Scientist: Our target is a DUF465 domain-containing protein from Rhodobacterales. The site mixes hydrophobic and charged side chains on helices beside a largely polar loop. How does an antibody Fv cover the greasy parts without stranding the charges?

The target sequence is: MLTLDATSGKSTKPVKSSENMTKNDVLRVKLEVLKREHRDLDDAIAALQEKPAPDPLTVRRLKKQKLSLKDRISVLEDQLTPDIIA

The starting Fv is: VH: QVQLVESGGGVVRPGRSLRLSCAASGFTFSNFNMNWVRQAPGKGLEWVAYINLDGSQKYYRDSVKGRFTISRDDSKNTLYLQMNSLRTEDTAVYYCARNPLQKRDGIIERSDGGVWGLGTTVTVSS VL: DIVMTQSPLSLSVTPGEPASISCRSSQSVEEAHQLFYLDWYLQKPGHSPQLLIYLEFIRSSGVPDRFSGSGSGTEYTLKISRVEAEDVGVYYCMQTLESPWTFGQGTKLEIK

Structure prediction before any mutation:
Amino acid sequence: MLTLDATSGKSTKPVKSSENMTKNDVLRVKLEVLKREHRDLDDAIAALQEKPAPDPLTVRRLKKQKLSLKDRISVLEDQLTPDIIA
Amino acid sequence: QVQLVESGGGVVRPGRSLRLSCAASGFTFSNFNMNWVRQAPGKGLEWVAYINLDGSQKYYRDSVKGRFTISRDDSKNTLYLQMNSLRTEDTAVYYCARNPLQKRDGIIERSDGGVWGLGTTVTVSS
Amino acid sequence: DIVMTQSPLSLSVTPGEPASISCRSSQSVEEAHQLFYLDWYLQKPGHSPQLLIYLEFIRSSGVPDRFSGSGSGTEYTLKISRVEAEDVGVYYCMQTLESPWTFGQGTKLEIK
């Protein structure tokens, strides 16, 4: 529906240089951030598990967050590299 | 140190013109797109104008189109807003703002964050 | 134009307690799945605005990790896990998907 007719009322958003960053440029920035957070969370979980008697509720919460990050990363990676079945 | 400093505000009567400047320092100005945002007394924030890295794309809110012109001079690290045919509803503090993303060597990447200037006051009154 | 509507418009919080500010857009600010063009700003009393969060969840440099952003569809949330006295001010969301870029009307946060 509507979508848009964005071209009729505005300049189109072609792949141009500049600040009209492409969808892939923004996806790569978001992926970089998510992957860094995933690695930091992985390190935090490992550090907690090296302590005697770590708080199990904290460890469980962090592992759920890590799984959520992994799912988000996978979704965005699929948008960068569409499946191509030879 | 990353810094944006606006100047050129003042008190003028309707129909007159002002030119705002925003001096940038502490970062590579040519790597960033830039915006002007304004805030009327006691009100919220309102986007005014946008300019991309090389000045090839400029956007304006409808209420200022045809009256305001955004420009940049990368050799002077300065952003400009030429404001013609000023109206009382243009009364506001005007801020320049830097995008949190930059383009360096053809690659879009995060910078050290978004940055706003201190603002310059424009008062349009009879 | 995409209209951004914030709630609550005013919030009073005991120091150390969490706070949550919502922003609703009149249409999605998502360009691709989970790629939301939404920023959060804080304007402290007497100061210019400062960017807290961009692209829905990415903290600007120097912003403490007690600030986090999330959202889906047309609903977006800024959370502060433990409010401190320095967090007082007016919070704005802003969509950056399409011009004219538009702000919410602001949420004033105060300390009880």

Colleague: We can compare mutants, each against the best design so far, the baseline. All structures and binding effects here come from computation, not measurement. Numbering is sequential along each chain. Antibody residues are marked heavy or light, and all others are the target's.

Scientist: Light H33 in CDR-L1 rests on V75, and its backbone hydrogen-bonds to Q79. Should I worry that light H33P might wreck binding?

Colleague: No, it is predicted to enhance it, and becomes the baseline. Proline keeps the backbone bond and packs against Q79, while light Q34 gains a hydrogen bond to R72 and light E56 a salt bridge to K30. The ring may hold the loop in a useful shape.

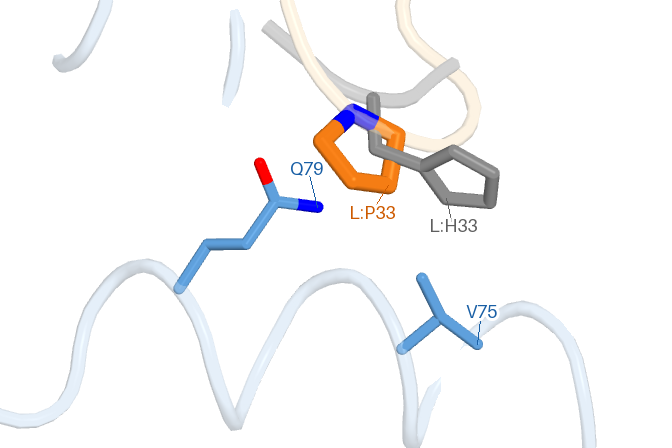
Light H33P is shown with target V75 and Q79, the old side chain gray, the new one orange and target residues blue. In every panel, a dashed line is a polar contact in that particular model; the text follows the consensus of the predictions, so the two can differ.

Scientist: Heavy P100 touches M1, light Y37 touches L4 and V26, and light S99 has no regular partner. Is heavy P100R + light Y37L + light S99A stronger or weaker?

Colleague: Much weaker in the prediction. No reliable arrangement of the complex emerges, and no single substitution can be blamed.

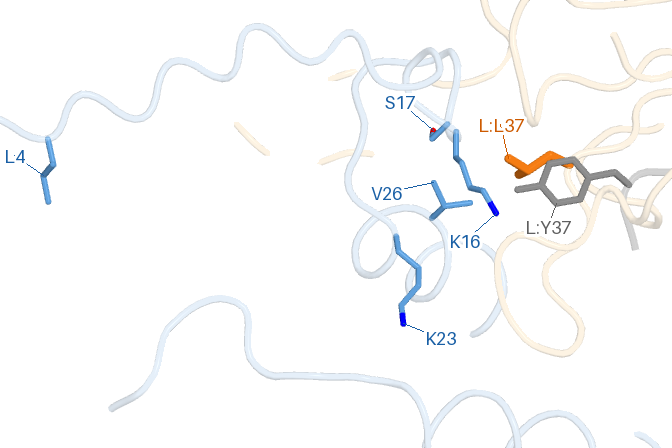
Light Y37L is shown with target L4, K16, S17, K23 and V26.

Scientist: Heavy Q102 in CDR-H3 only grazes M21. How do you rate heavy Q102R?

Colleague: Predicted neutral. The pose shifts and light W101 loses T3, but arginine also just grazes M21, probably contributing little.

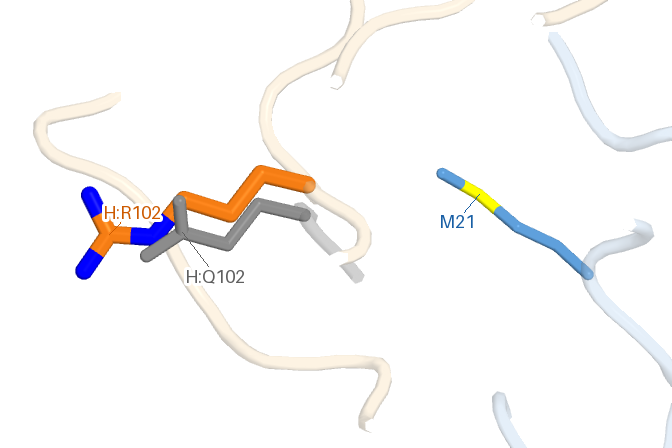
Heavy Q102R is shown with target M21.

Scientist: Light D39 in CDR-L1 contacts M1 and hydrogen-bonds to the backbone of M1 and L2. True or false: light D39V weakens binding.

Colleague: True, the predicted loss is large, with no dependable pose. Valine's side chain cannot accept hydrogen bonds, so losing the carboxylate may be the cause.

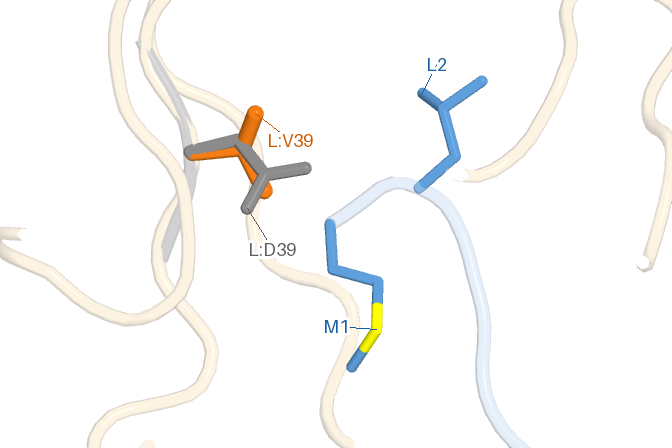
Light D39V is laid onto the earlier pose beside target M1 and L2.

Scientist: Heavy N35 in CDR-H1 lies against L2 and T3, hydrogen-bonding to the latter. Is heavy N35I cause for worry?

Colleague: No, it seems to leave predicted binding alone. Isoleucine finds no stable partner, but in a shifted pose heavy Y50 reaches E19, and heavy L53 and heavy D54 reach N20. These contacts may offset those lost at T3.

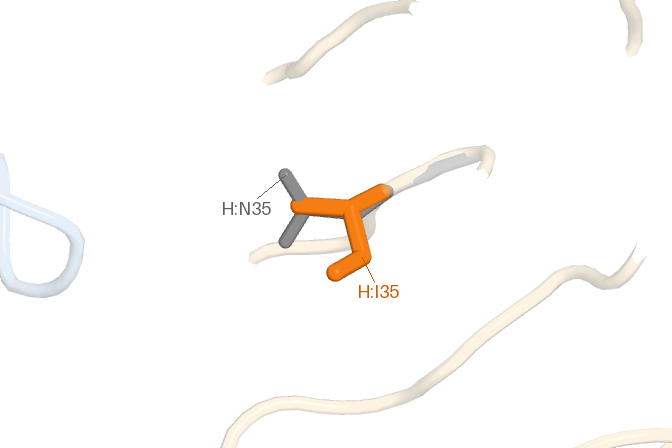
Heavy N35I is shown with the old binder laid onto the new pose.

Scientist: Heavy N33 brushes T3 and M21, heavy Y50 rests on T3, and heavy N99 bonds to the T3 backbone. Stronger or weaker for heavy N33P + heavy Y50F + heavy N99S?

Colleague: Neither, the predictions are about equal. Proline meets M21, phenylalanine meets L4 and serine skims M1, perhaps balancing losses around L2 and T3.

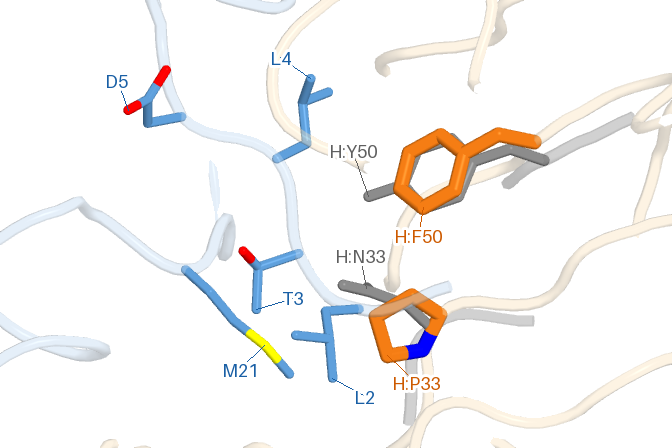
Heavy Y50F and heavy N33P are shown with target L2, T3, L4, D5 and M21.

Scientist: Light Y54, a framework residue, leans on M1. Rate light Y54W.

Colleague: Most likely neutral, by the prediction. Tryptophan lies against V29, light F57 gains E37 and light E98 gains K10. A larger aromatic seems tolerated, but the added contacts bring no clear benefit.

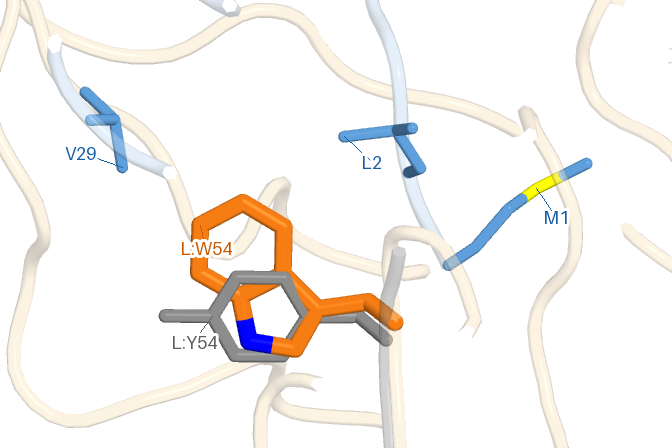
Light Y54W is shown with target M1, L2 and V29.

Scientist: Light F57 in CDR-L2 covers helix residues K30, V33 and L34. True or false: light F57M makes a weaker binder.

Colleague: False, it is predicted to be stronger, and joins the baseline. Methionine packs against K30 and L34, while K30 gains a hydrogen bond to the light L55 backbone and contact with light I58. A flexible hydrophobic chain may let the loop settle against the helix better than a rigid ring does.

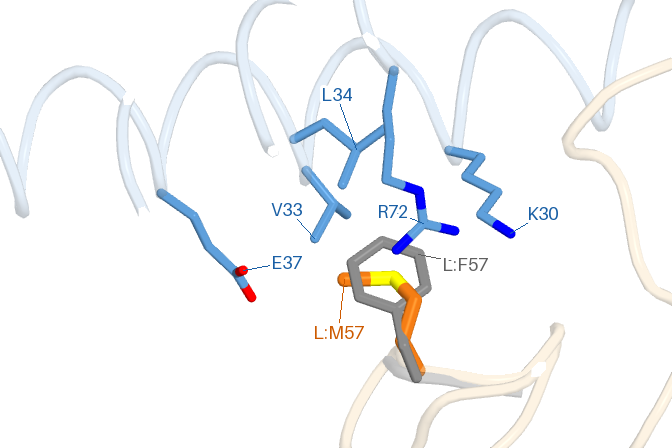
Light F57M is shown with target K30, V33, L34, E37 and R72.

Scientist: Heavy L53 contacts E19, heavy N99 now skims M1, L2, T3 and M21, and light Y54 grazes M1. Should I fear heavy L53K + heavy N99F + light Y54D?

Colleague: Yes, binding is predicted to worsen sharply, with no trustworthy pose. The new charges or the bulky ring could be responsible, but their effects can't be separated.

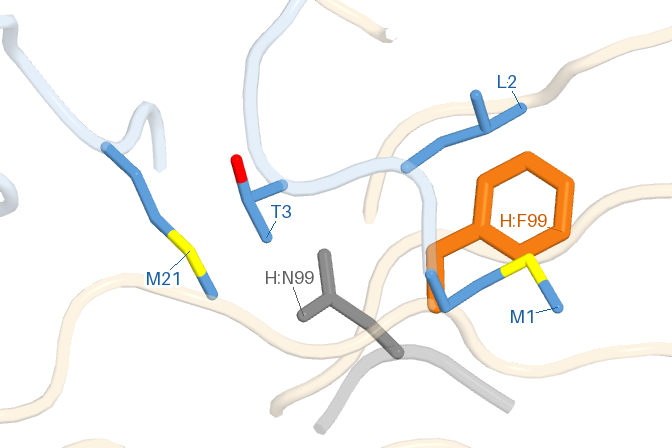
Heavy N99F is laid onto the earlier pose beside target M1, L2, T3 and M21.

Scientist: Light P33 holds Q79 through packing and a backbone hydrogen bond. Pick the word for light P33N: stronger or weaker?

Colleague: Weaker, as modelled, so proline stays. Asparagine keeps the bond and touches V75, while light Q34 gains a backbone bond to R72 but loses L76. Histidine, proline and asparagine all bond to Q79, which suggests proline's advantage lies in its shape or rigidity.

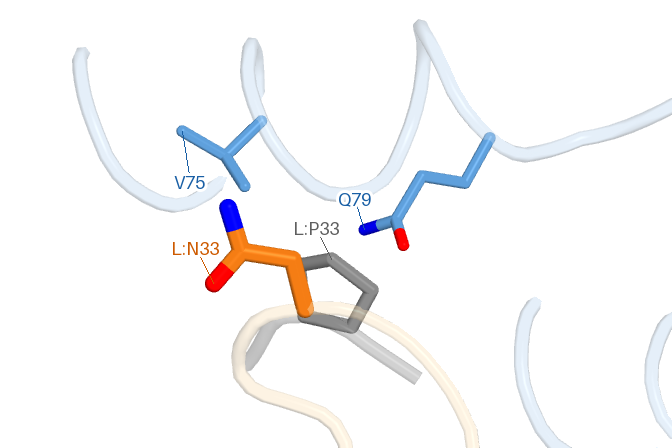
Light P33N is shown with target V75 and Q79.

Scientist: Heavy D54 touches E19, heavy L101 sits against M21 and V29, and light Y54 still grazes M1. Your rating for heavy D54L + heavy L101Y + light Y54R?

Colleague: Predicted to be very harmful, leaving no credible pose. Tyrosine might crowd the hydrophobic patch that leucine fits, though either other substitution could matter as much.

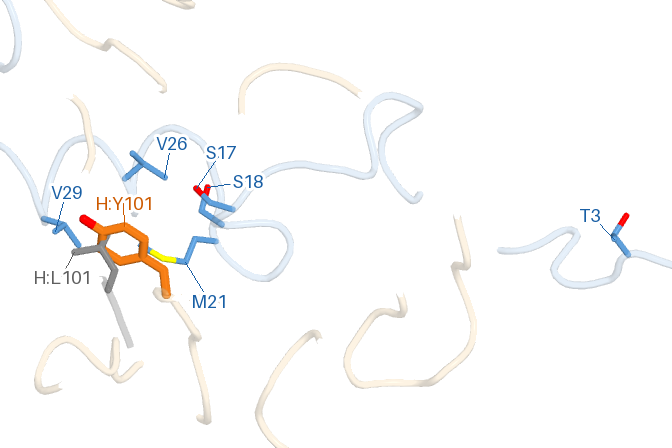
Heavy L101Y is shown with target T3, S17, S18, M21, V26 and V29.

Scientist: Heavy S111 in CDR-H3 makes no lasting target contact. True or false: heavy S111Y weakens binding.

Colleague: True, computed binding drops. Tyrosine finds no partner either, and heavy K103 even gains a bond to the N20 backbone, so the contacts don't explain it.

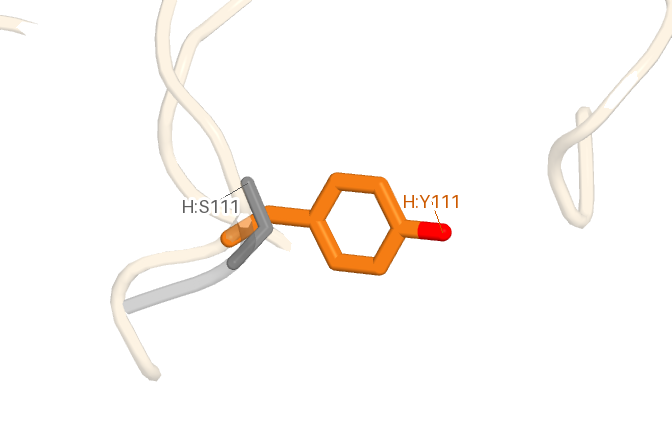
Heavy S111Y is shown with no target residue close enough to draw.

Scientist: Heavy P100 contacts M1, light E31 contacts K23, and light D39 touches M1 and bonds to its backbone. Need I worry about heavy P100N + light E31Q + light D39N?

Colleague: Yes, binding is expected to be far worse. Light Q31 keeps K23, but heavy N100 only brushes M1 and L2, light N39 loses its hold, and light Y37 loses L4. That fits a need for aspartate at light 39, although this mutant doesn't isolate it.

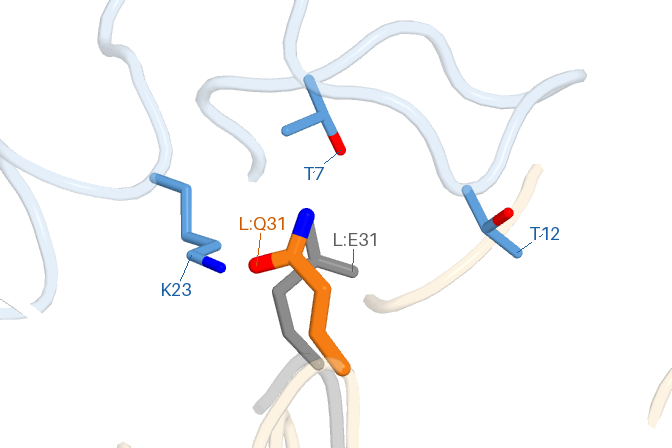
Light E31Q is shown with target T7, T12 and K23.

Scientist: Heavy N99 in CDR-H3 has those faint contacts with M1, L2, T3 and M21. Is heavy N99R alone stronger or weaker?

Colleague: Neither, predicted binding is about equal. The pose shifts, arginine forms a salt bridge with E19, and other heavy residues reach S17, E19 and N20. The light chain gives up contacts with L4, K30 and L76, which may cancel the gain.

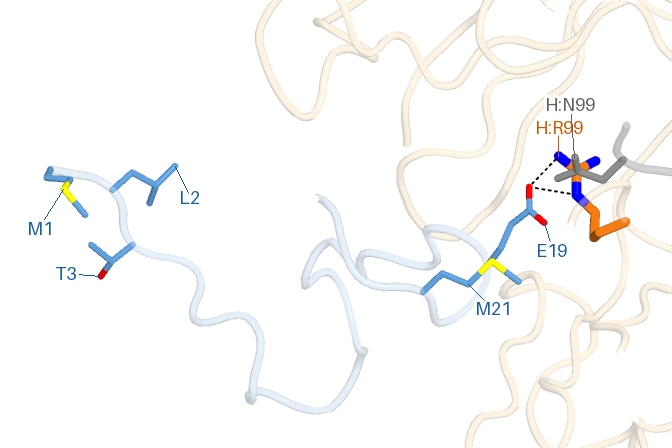
Heavy N99R is shown with target M1, L2, T3, E19 and M21.

Scientist: Heavy Y50 skims L4 and D5, heavy N99 has the same faint contacts, and light W101 rests on A6. Rate heavy Y50F + heavy N99D + light W101S.

Colleague: Beneficial, the prediction says, and all three enter the baseline. In a shifted pose, heavy D99 forms a salt bridge with K16, while the other two new residues make no consistent contact. Heavy D54, heavy Q57 and light E31 engage N20, S18 and S17 respectively, and light Y37 loses L4. A better fit to the polar loop may explain the gain, but the credit belongs to the set.

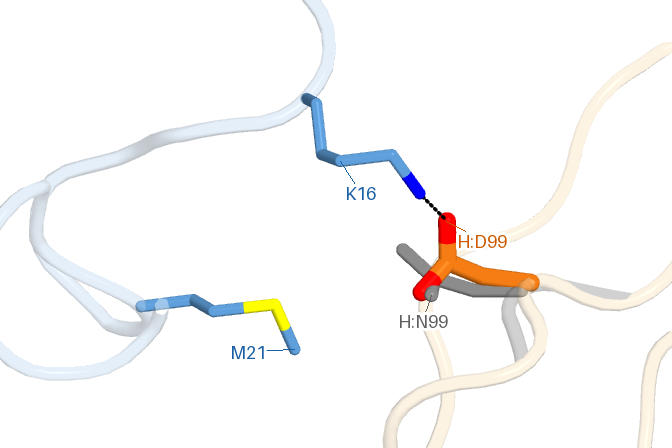
Heavy N99D is shown with target K16 and M21, the old binder laid onto the new pose.

Scientist: Heavy F50 in CDR-H2 now lacks a steady partner. True or false: reverting it with heavy F50Y weakens binding.

Colleague: False, predicted binding barely shifts, and phenylalanine stays. Tyrosine touches V15 and bonds to its backbone, and heavy K103 bonds to the N20 backbone, without evident benefit. The previous gain therefore probably comes from heavy N99D, light W101S or both.

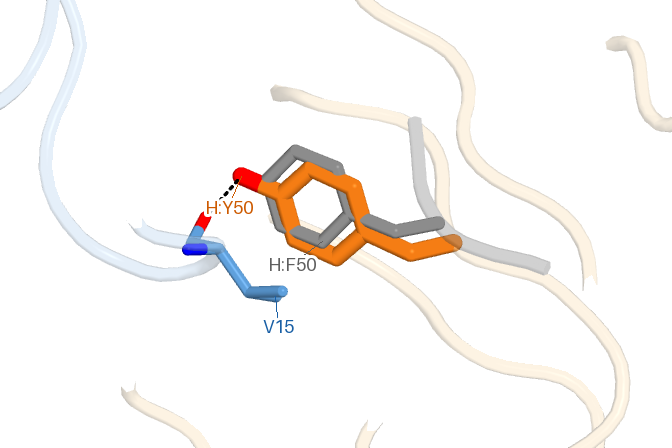
Heavy F50Y is shown with target V15.

Scientist: Which design ranks highest overall?

Colleague: The one carrying heavy Y50F + heavy N99D + light H33P + light F57M + light W101S: VH: QVQLVESGGGVVRPGRSLRLSCAASGFTFSNFNMNWVRQAPGKGLEWVAFINLDGSQKYYRDSVKGRFTISRDDSKNTLYLQMNSLRTEDTAVYYCARDPLQKRDGIIERSDGGVWGLGTTVTVSS VL: DIVMTQSPLSLSVTPGEPASISCRSSQSVEEAPQLFYLDWYLQKPGHSPQLLIYLEMIRSSGVPDRFSGSGSGTEYTLKISRVEAEDVGVYYCMQTLESPSTFGQGTKLEIK

It is predicted to bind far better than the start, with moderate confidence in the modelled interface.

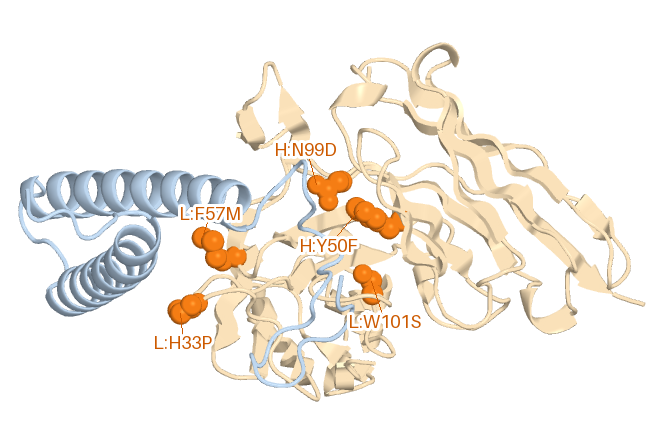
The final complex shows the target in pale blue, the binder in pale orange and side chains that differ from the start as orange spheres.

Scientist: So what does this target want from a binder?

Colleague: The predictions favor aliphatic side chains over the hydrophobic stretch from M21 to L34. Heavy L101 and heavy I108 cover M21, light L35 and light L55 cover V26, and light M57 and light I58 cover V33, with methionine preferred to phenylalanine at light 57. Against the helix bearing Q79 they favor proline at light 33, beside light Q34 on R72, V75 and L76.

Around that core, the favored design pairs acids with the target's bases, light E56 with K30 and R72 and heavy D99 with K16. Light E31, heavy D54 and heavy Q57 supply hydrogen bonds to the loop.

The predictions argue against tyrosine at heavy 111 and against replacing light D39, even though neither position is among the final contacts. Charge at light 54 and extra bulk at heavy 101 are suspect too, but only from combined mutants. An added hydrogen bond or salt bridge is not enough by itself, since several mutants gain one with no predicted improvement.